Substitutions in an antibody Fv against a DUF6504 protein

The target is a DUF6504 domain-containing protein from the Microgenomates group: MYEEINERVTVVAVFKNGHALPYLFNWRGRKYRVEEVNLEHEERRGDELLFCYSISAGGNAYELSFNNRHLVWTLERVWQ

The starting Fv, numbered sequentially along each chain: VH: EVQLVESGGGLIQPGGSLRLSCAASGLTLGSYGMSWVRQAPGKGLEWVSVILLGDITSYADSVKGRFTISRDNSKNTLYLQMNSLRAEDTAVYYCARQAQEFESWGQGTLVTVSS VL: DIQMTQSPSSLSASVGDRVTITCQASQDEYALLNWYQQKPGKAPKLLIYDARIATTGVPSRFSGSGSGTDFTFTISSLQPEDIATYYCQQEKLFSITFGQGTRLEIK

Predicted structure:
Amino acid sequence: MYEEINERVTVVAVFKNGHALPYLFNWRGRKYRVEEVNLEHEERRGDELLFCYSISAGGNAYELSFNNRHLVWTLERVWQ
Amino acid sequence: EVQLVESGGGLIQPGGSLRLSCAASGLTLGSYGMSWVRQAPGKGLEWVSVILLGDITSYADSVKGRFTISRDNSKNTLYLQMNSLRAEDTAVYYCARQAQEFESWGQGTLVTVSS
Amino acid sequence: DIQMTQSPSSLSASVGDRVTITCQASQDEYALLNWYQQKPGKAPKLLIYDARIATTGVPSRFSGSGSGTDFTFTISSLQPEDIATYYCQQEKLFSITFGQGTRLEIK
């Protein structure tokens, strides 16, 4: 079962060789270490391109997106 | 269940080399950040090295240039290549998955550097 | 230079006592501050993640608090099995630092 969240979050990420990986995100005052990146994909939303990450942290799954035009990370959904 | 098993420790003279291995089961090692942490006899814990997702590495100043962390995903094994060993490198060496609510440490392997 | 300062370095207390250990760490809003227990002859065990979050299976008597540079680890009622050395640890993306440890003994 998952829940749609759609909240802006703060992410520590590394950008290397044209590729970005998230390592830590802060959601509602709690820090989550990205333990596994299960899937990466691109998603077009209107005229914007999002870089999307399905990740594992603390026994749960999360979906993060990065909008490189606005330099914003969003927590899209949580699986429990 | 996640299990980490270190091996490759032993007695070596100063200036020598050893390679430590950490065999993992119950997790895909390449999907996680992994560390080596050491503990000299009767002393506290000292972080040695980390390998992060995307194979980005970092080292404690005391070992930089002498130690190399690596992993072989086909063998699900983490390595620590230790060169130019010194007496102060004598310690139990642990491999560990980076902390979250789920954390795993190995049992440790003893490295003794002595004339 | 920023150092992890853990206090006290050793502590003796009776069963049932409230035990408090402190850790001063560098200020970094994206760093994690964790607490480990190490019993004699064993690998360390994570008790508290990100200052306040007890890991799965950790008894409720263990807790953590603090923010910024000042952090506290508490055992609300000391039990005989809590004999151990306790470490605070600060993790940044590219570096990890342990405090020097607090050796806890009964009586």

All structures and binding effects described here are computed, and none is measured.

Trial 1. Q: What does heavy Y32H do to the starting design? A: Predicted binding is about the same. The tyrosine lies against target E35 and hydrogen-bonds to target E36, while the histidine simply rests against E36. That hydrogen bond therefore seems dispensable. The parent sequence, meaning the best design so far, remains the starting one.

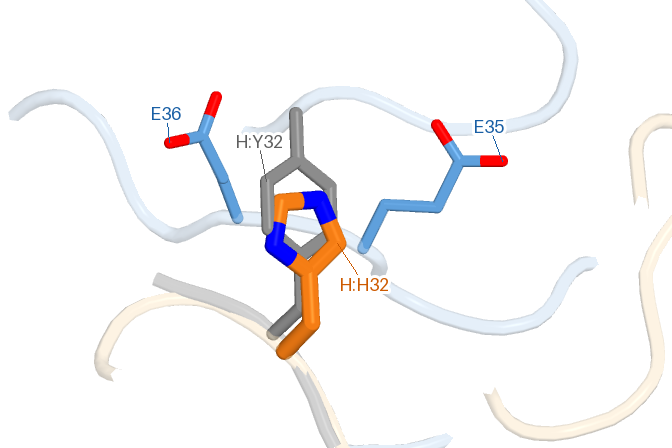
Heavy Y32H beside target E35 and E36, with the old side chain gray, the new one orange and target residues blue. Dashes in these pictures mark polar contacts in a single prediction; the description keeps to bonds found in a majority of the models.

Trial 2. Q: How do heavy S31L and heavy Q98R fare together? A: The variant is a far poorer predicted binder. In the parent sequence, heavy S31 touches target E36 and heavy Q98 touches target R33. The variant cannot be placed reliably on the target. A greasy leucine beside a carboxylate, or one arginine beside another, could be responsible, but the trial does not separate them.

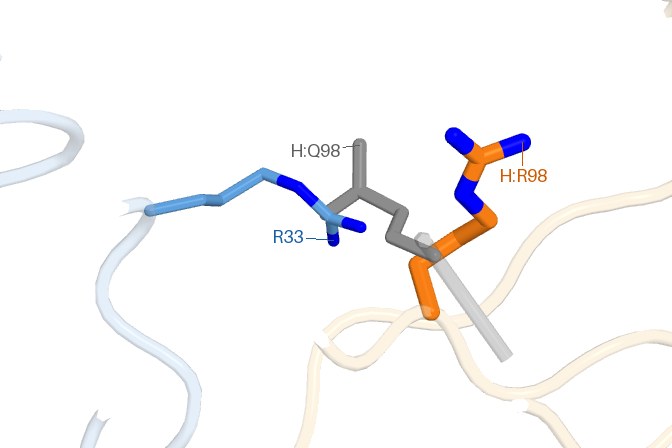
Heavy Q98R with target R33.

Trial 3. Q: What if heavy Q98R comes with heavy L52F and light Y49S? A: The predicted effect is neutral, and the parent sequence stays. Heavy R98 brings a like charge near target R33, but hydrogen-bonds to target Y23 and, through its backbone, to R33. Heavy F52 meets target Y23 as the leucine does. Light S49 loses the tyrosine's bonds to the backbone of target K31 and R33. Elsewhere, target Y23 trades heavy L53 for a bond with light E91, so gains and losses may cancel.

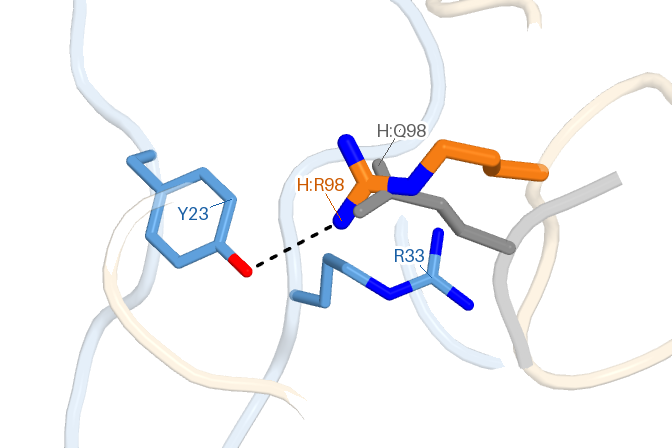
Heavy Q98R with target Y23 and R33.

Trial 4. Q: What follows from light Y30F and light A31G? A: The pair is predicted to bind much more weakly. Light Y30 normally covers target T10 and V12, and light A31 grazes target K31. No dependable complex emerges for the variant. Losing the tyrosine hydroxyl may matter, or glycine may loosen the CDR-L1 loop.

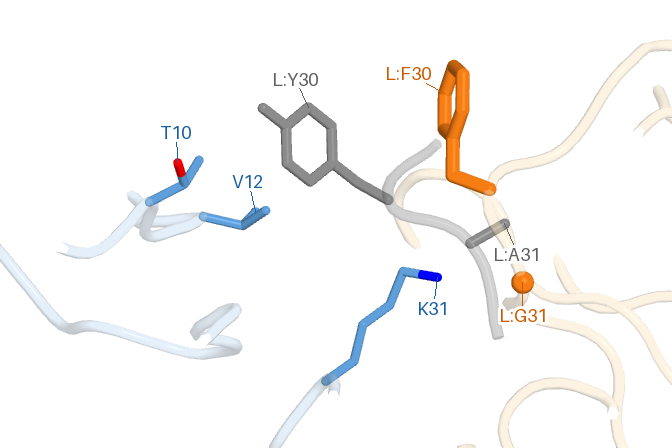
Light Y30F and A31G laid onto the parent's pose, with target T10, V12 and K31.

Trial 5. Q: What is the effect of heavy L53G with light D50P? A: These substitutions are expected to hurt greatly. Heavy L53 lies against target Y23 and bonds to it through the backbone, while light D50 holds target K31 with a salt bridge and a hydrogen bond. The new arrangement is uncertain, but glycine offers no side chain for packing and proline no charge for the lysine, and either loss could be costly.

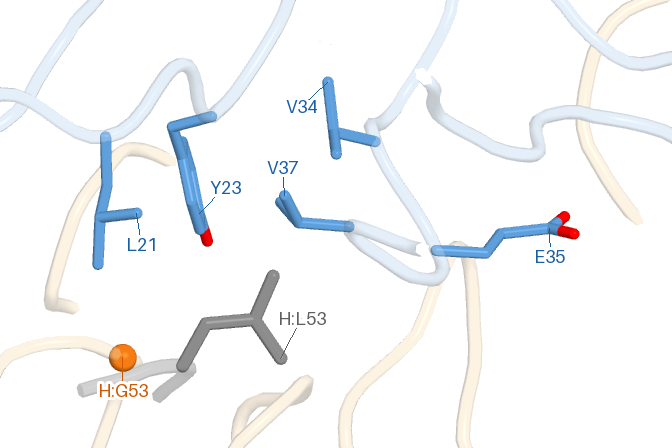
Heavy L53G among target L21, Y23, V34, E35 and V37.

Trial 6. Q: How does the design respond to heavy S31D and light D50N? A: It is predicted to bind far worse. With no trustworthy pose, the explanation rests on the old contacts. Aspartate at heavy 31 would put a negative charge beside target E36, and asparagine at light 50 would remove the charge that pairs with target K31.

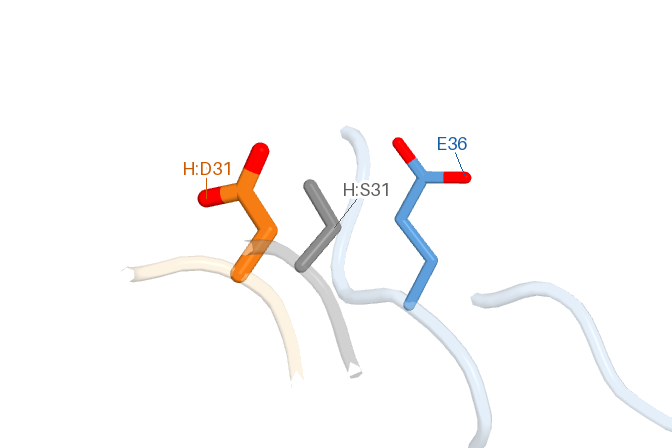
Heavy S31D with target E36.

Trial 7. Q: What comes of combining heavy Y32H, heavy G33I and light I53V? A: The result is a better predicted binder and becomes the parent sequence. Heavy H32 only brushes target E35 and E36, without the tyrosine's hydrogen bond. Heavy I33 just reaches target R33, V34 and E35, where glycine makes no lasting contact, and light V53 stays against target R30. Target Y23 leaves heavy L52 and L53 and bonds to the backbone of light K92, while light L93 gains target V14. Since heavy Y32H alone is neutral, the benefit probably needs at least one of its companions.

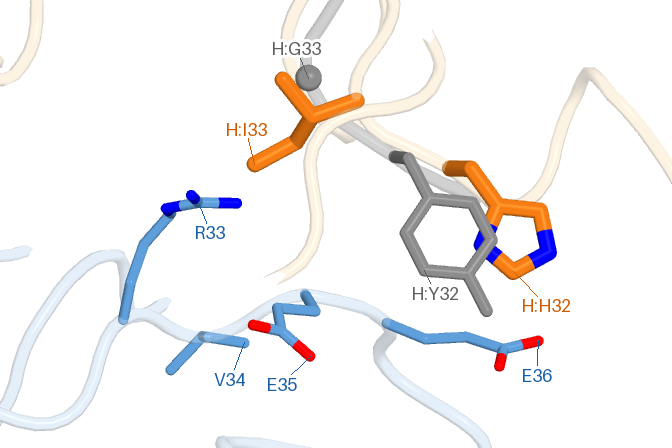
Heavy Y32H and G33I with target R33, V34, E35 and E36.

Trial 8. Q: What do light Y49R and light E91Y do? A: The predicted effect is strongly negative. In the parent sequence, light Y49 now hydrogen-bonds to target R30, and light E91 forms a salt bridge with target R33. The variant's placement is unresolved, but adding a positive charge and removing a negative one plausibly suits these arginines badly.

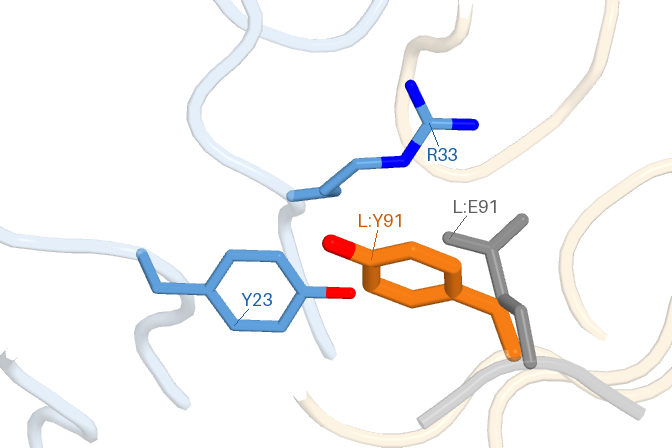
Light E91Y laid onto the parent's pose, with target Y23 and R33.

Trial 9. Q: What about heavy S31D, light D50E and light F94Y together? A: This variant is predicted to bind much worse. Light E50 keeps the aspartate's contacts with target K31 and adds a salt bridge to target R30. Light Y94, like the phenylalanine, skims target V14. Heavy D31 still touches target E36 but now sets acid against acid. That repulsion is the likeliest cause and fits trial 6, though it is never tested alone.

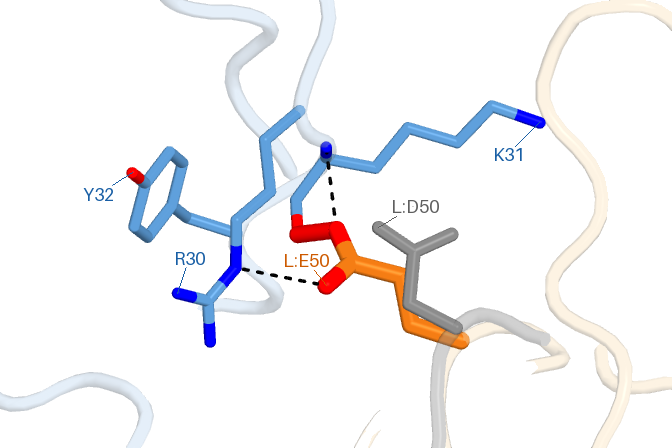
Light D50E with target R30, K31 and Y32.

Trial 10. Q: What happens with light E29P alone? A: It is expected to hurt severely. The glutamate has only a glancing contact with target K31, and the variant has no reliable pose, so contacts explain little. Proline may distort CDR-L1, or the acid may matter through longer-range attraction.

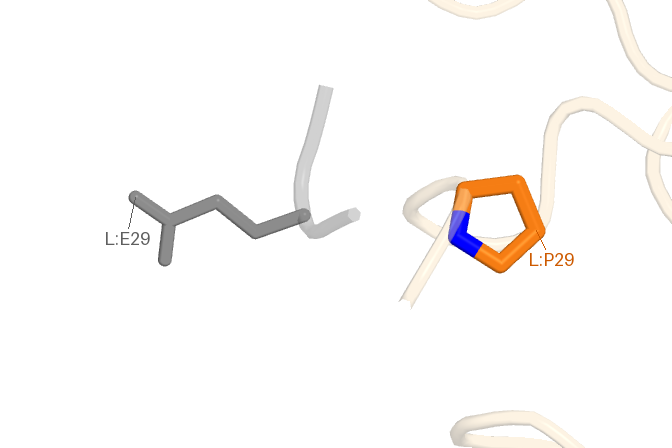
Light E29P laid onto the parent's pose, with no target residue near enough to draw.

Trial 11. Q: How do heavy H32N and heavy A99K compare with the parent sequence? A: They make a much poorer predicted binder. Heavy H32 sits at the edge of target E35 and E36, and heavy A99 at the edge of target R33 and E35. The new contacts cannot be established. A long lysine might crowd or repel target R33, although the asparagine could also contribute.

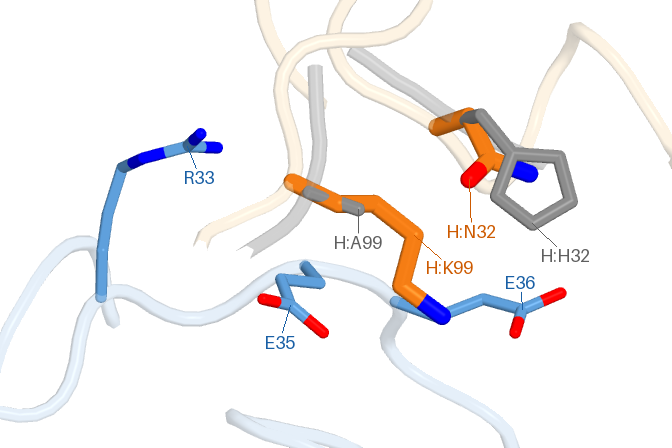
Heavy A99K and H32N with target R33, E35 and E36.

Trial 12. Q: What results from heavy Q98P and heavy F102G? A: The design is predicted to bind more tightly, and both substitutions enter the parent sequence. Heavy P98 keeps the glutamine's backbone hydrogen bond to target R33, and heavy 102 makes no persistent contact before or after. Heavy S31 gains a hydrogen bond to target E36. The benefit looks indirect, perhaps through the shape of CDR-H3, and cannot be assigned to either substitution.

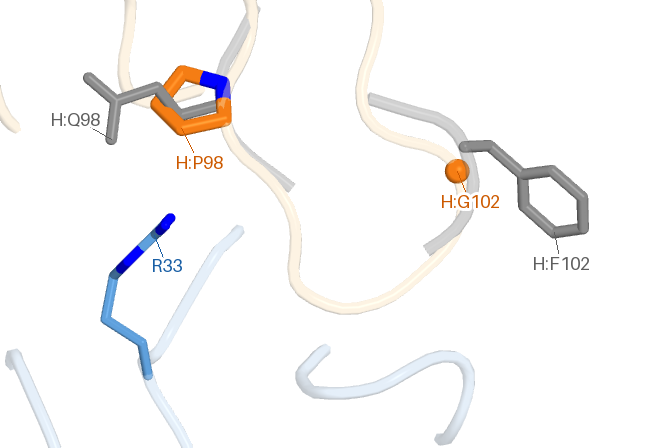
Heavy Q98P and F102G with target R33.

Trial 13. Q: What does light R52D do by itself? A: The predicted effect is positive, and it is carried forward. The arginine has no stable partner on the target, whereas the aspartate forms a salt bridge with target R30. Light D50 also gains a salt bridge and a backbone hydrogen bond to that residue, and heavy A99 settles against target E35. Reversing the charge probably makes CDR-L2 a closer match for this basic patch.

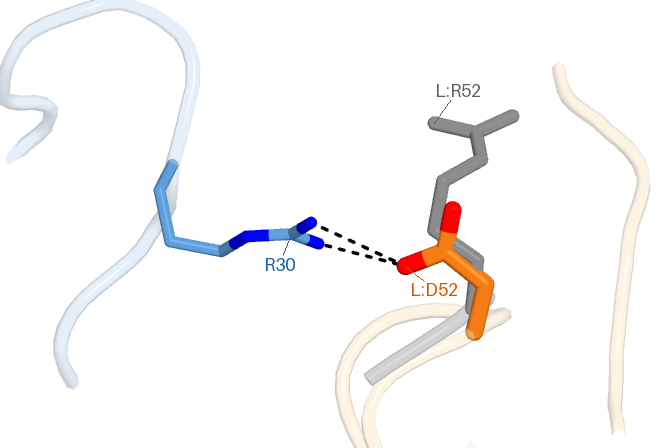
Light R52D with target R30.

Trial 14. Q: Where do heavy A99Q and light D52E lead? A: Predicted binding is essentially unchanged, so the parent sequence stands. Heavy Q99 rests against target E35 as the alanine does, and light E52 preserves the salt bridge to target R30. At light 52, charge appears to matter more than length.

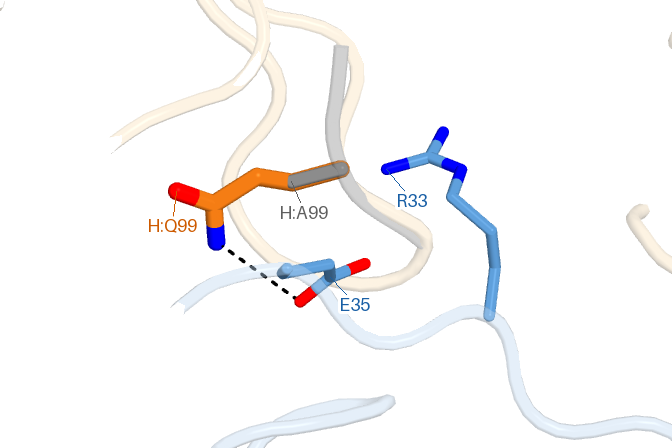
Heavy A99Q with target R33 and E35.

Trial 15. Q: How does heavy H32Y fare alongside light Y30L? A: The pair is predicted to bind worse. Heavy Y32 adds a hydrogen bond to target E36, but heavy S31 loses its own. Light L30 keeps target V12 and exchanges target T10 for L24. Heavy L52 regains target Y23, while heavy I33 and light L32 both come away from target R33. Looser packing around that arginine may explain the decline, and either substitution could cause it.

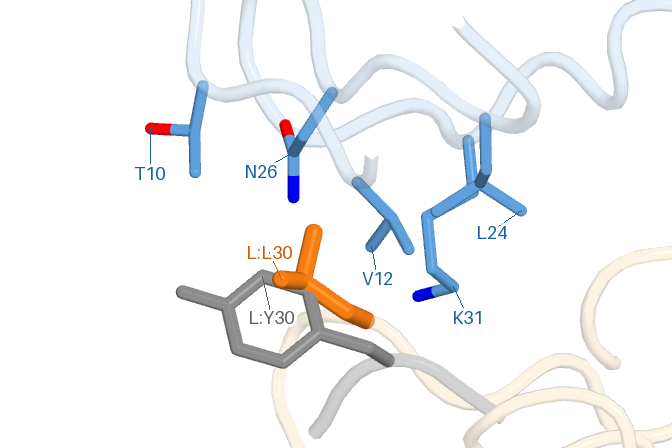
Light Y30L among target T10, V12, L24, N26 and K31.

Trial 16. Q: What happens with heavy L53Y, heavy P98S and light Y30H? A: Together they are predicted to bind far more weakly. Heavy Y53 turns the leucine's faint contacts into packing against target L21, V34 and V37 and a bond to the backbone of target P22. Heavy S98 keeps the backbone bond to target R33. However, light H30 leaves target T10 and V12, light D50 loses its salt bridge to target K31, and light K92 loses its bond to target Y23. The light-chain losses seem to outweigh the heavy-chain gains, though removing the proline may also count.

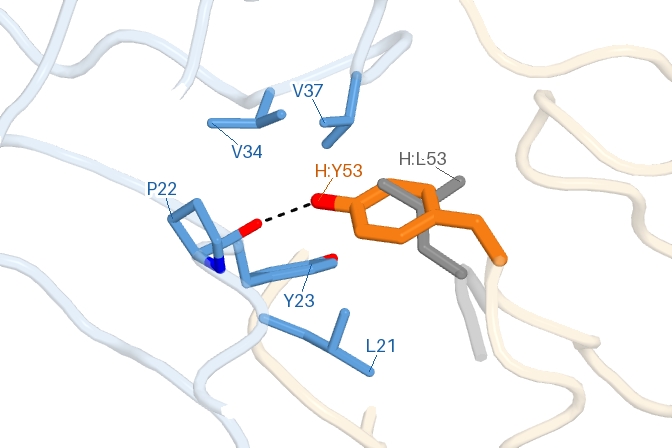
Heavy L53Y among target L21, P22, Y23, V34 and V37.

Trial 17. Q: What is the combined effect of heavy S31D, heavy I33N and light Y30T? A: They are expected to hurt badly. In the parent sequence, heavy S31 bonds to target E36, heavy I33 lies against target Y23 and R33, and light Y30 covers target T10 and V12. No convincing complex forms in the prediction. Repulsion from target E36 and the loss of bulky packing groups are both plausible causes.

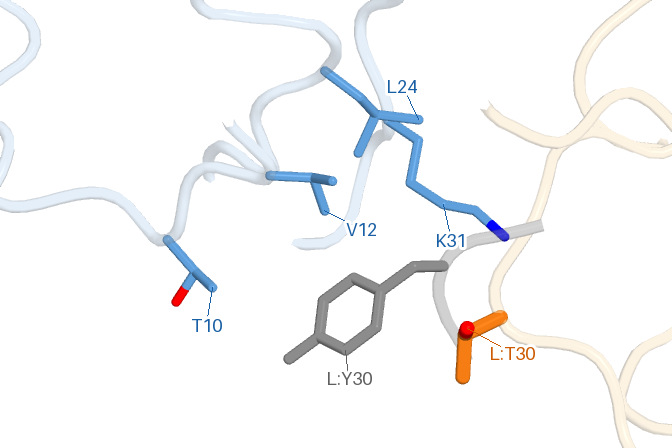
Light Y30T laid onto the parent's pose, with target T10, V12, L24 and K31.

Trial 18. Q: What does light E29I do alone? A: It gives a far poorer predicted binder. The glutamate hardly reaches target K31 and the variant's pose is uncertain, so direct contacts do not account for this. Proline and isoleucine both fare poorly here, which suggests that the glutamate's charge or its influence on the loop matters.

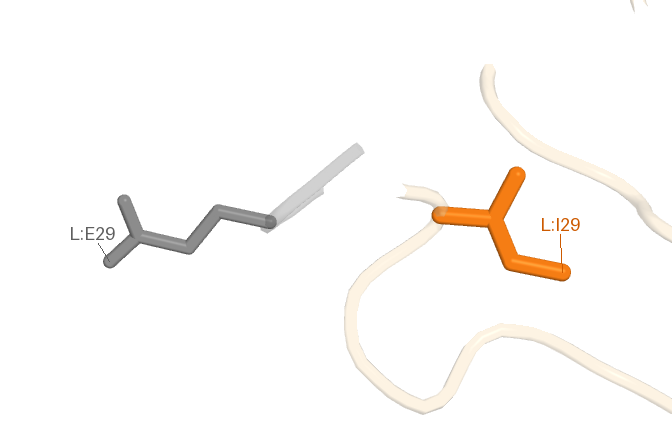
Light E29I laid onto the parent's pose, with no target residue near enough to draw.

The best design is the parent sequence from trial 13, which is predicted to bind far better than the start and has a confidently modelled interface. It carries heavy Y32H, G33I, Q98P and F102G, and light R52D and I53V: VH: EVQLVESGGGLIQPGGSLRLSCAASGLTLGSHIMSWVRQAPGKGLEWVSVILLGDITSYADSVKGRFTISRDNSKNTLYLQMNSLRAEDTAVYYCARPAQEGESWGQGTLVTVSS VL: DIQMTQSPSSLSASVGDRVTITCQASQDEYALLNWYQQKPGKAPKLLIYDADVATTGVPSRFSGSGSGTDFTFTISSLQPEDIATYYCQQEKLFSITFGQGTRLEIK

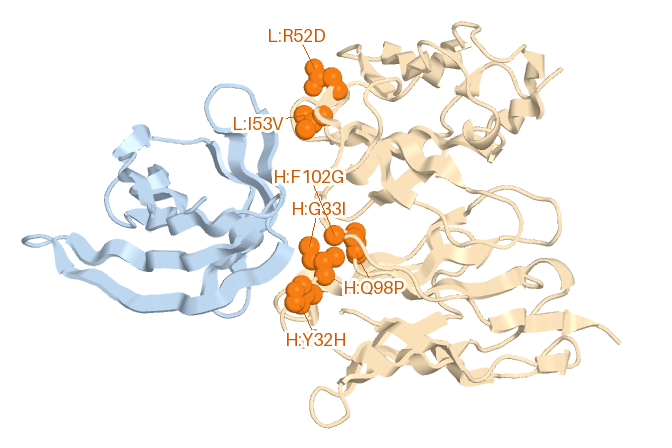
The final complex, with the target pale blue, the binder pale orange and side chains that differ from the start as orange spheres.

Against this target, the predictions favor acidic light-chain residues facing the basic stretch. Light D50 pairs with target R30 and K31, aspartate or glutamate at light 52 with target R30, and light E91 with target R33. Only light R52D has a benefit isolated by a single substitution. Nonpolar packing accompanies these charges: light Y30 on target T10 and V12, light L32 on target L24, K31 and R33, light L93 on target V14 and Y23, and heavy I33 on target Y23 and R33. Near target E35 and E36, the favored residues are a small hydrogen-bonding serine at heavy 31, histidine at heavy 32 and an uncharged residue at heavy 99. Heavy 98 bonds to target R33 through its backbone and accommodates proline.

The predictions argue against replacing light E29, despite its slight contact. On the evidence of combined substitutions, they also disfavor an acid at heavy 31, lysine at heavy 99, replacing light Y30, and removing the negative charge at light 50 or 91.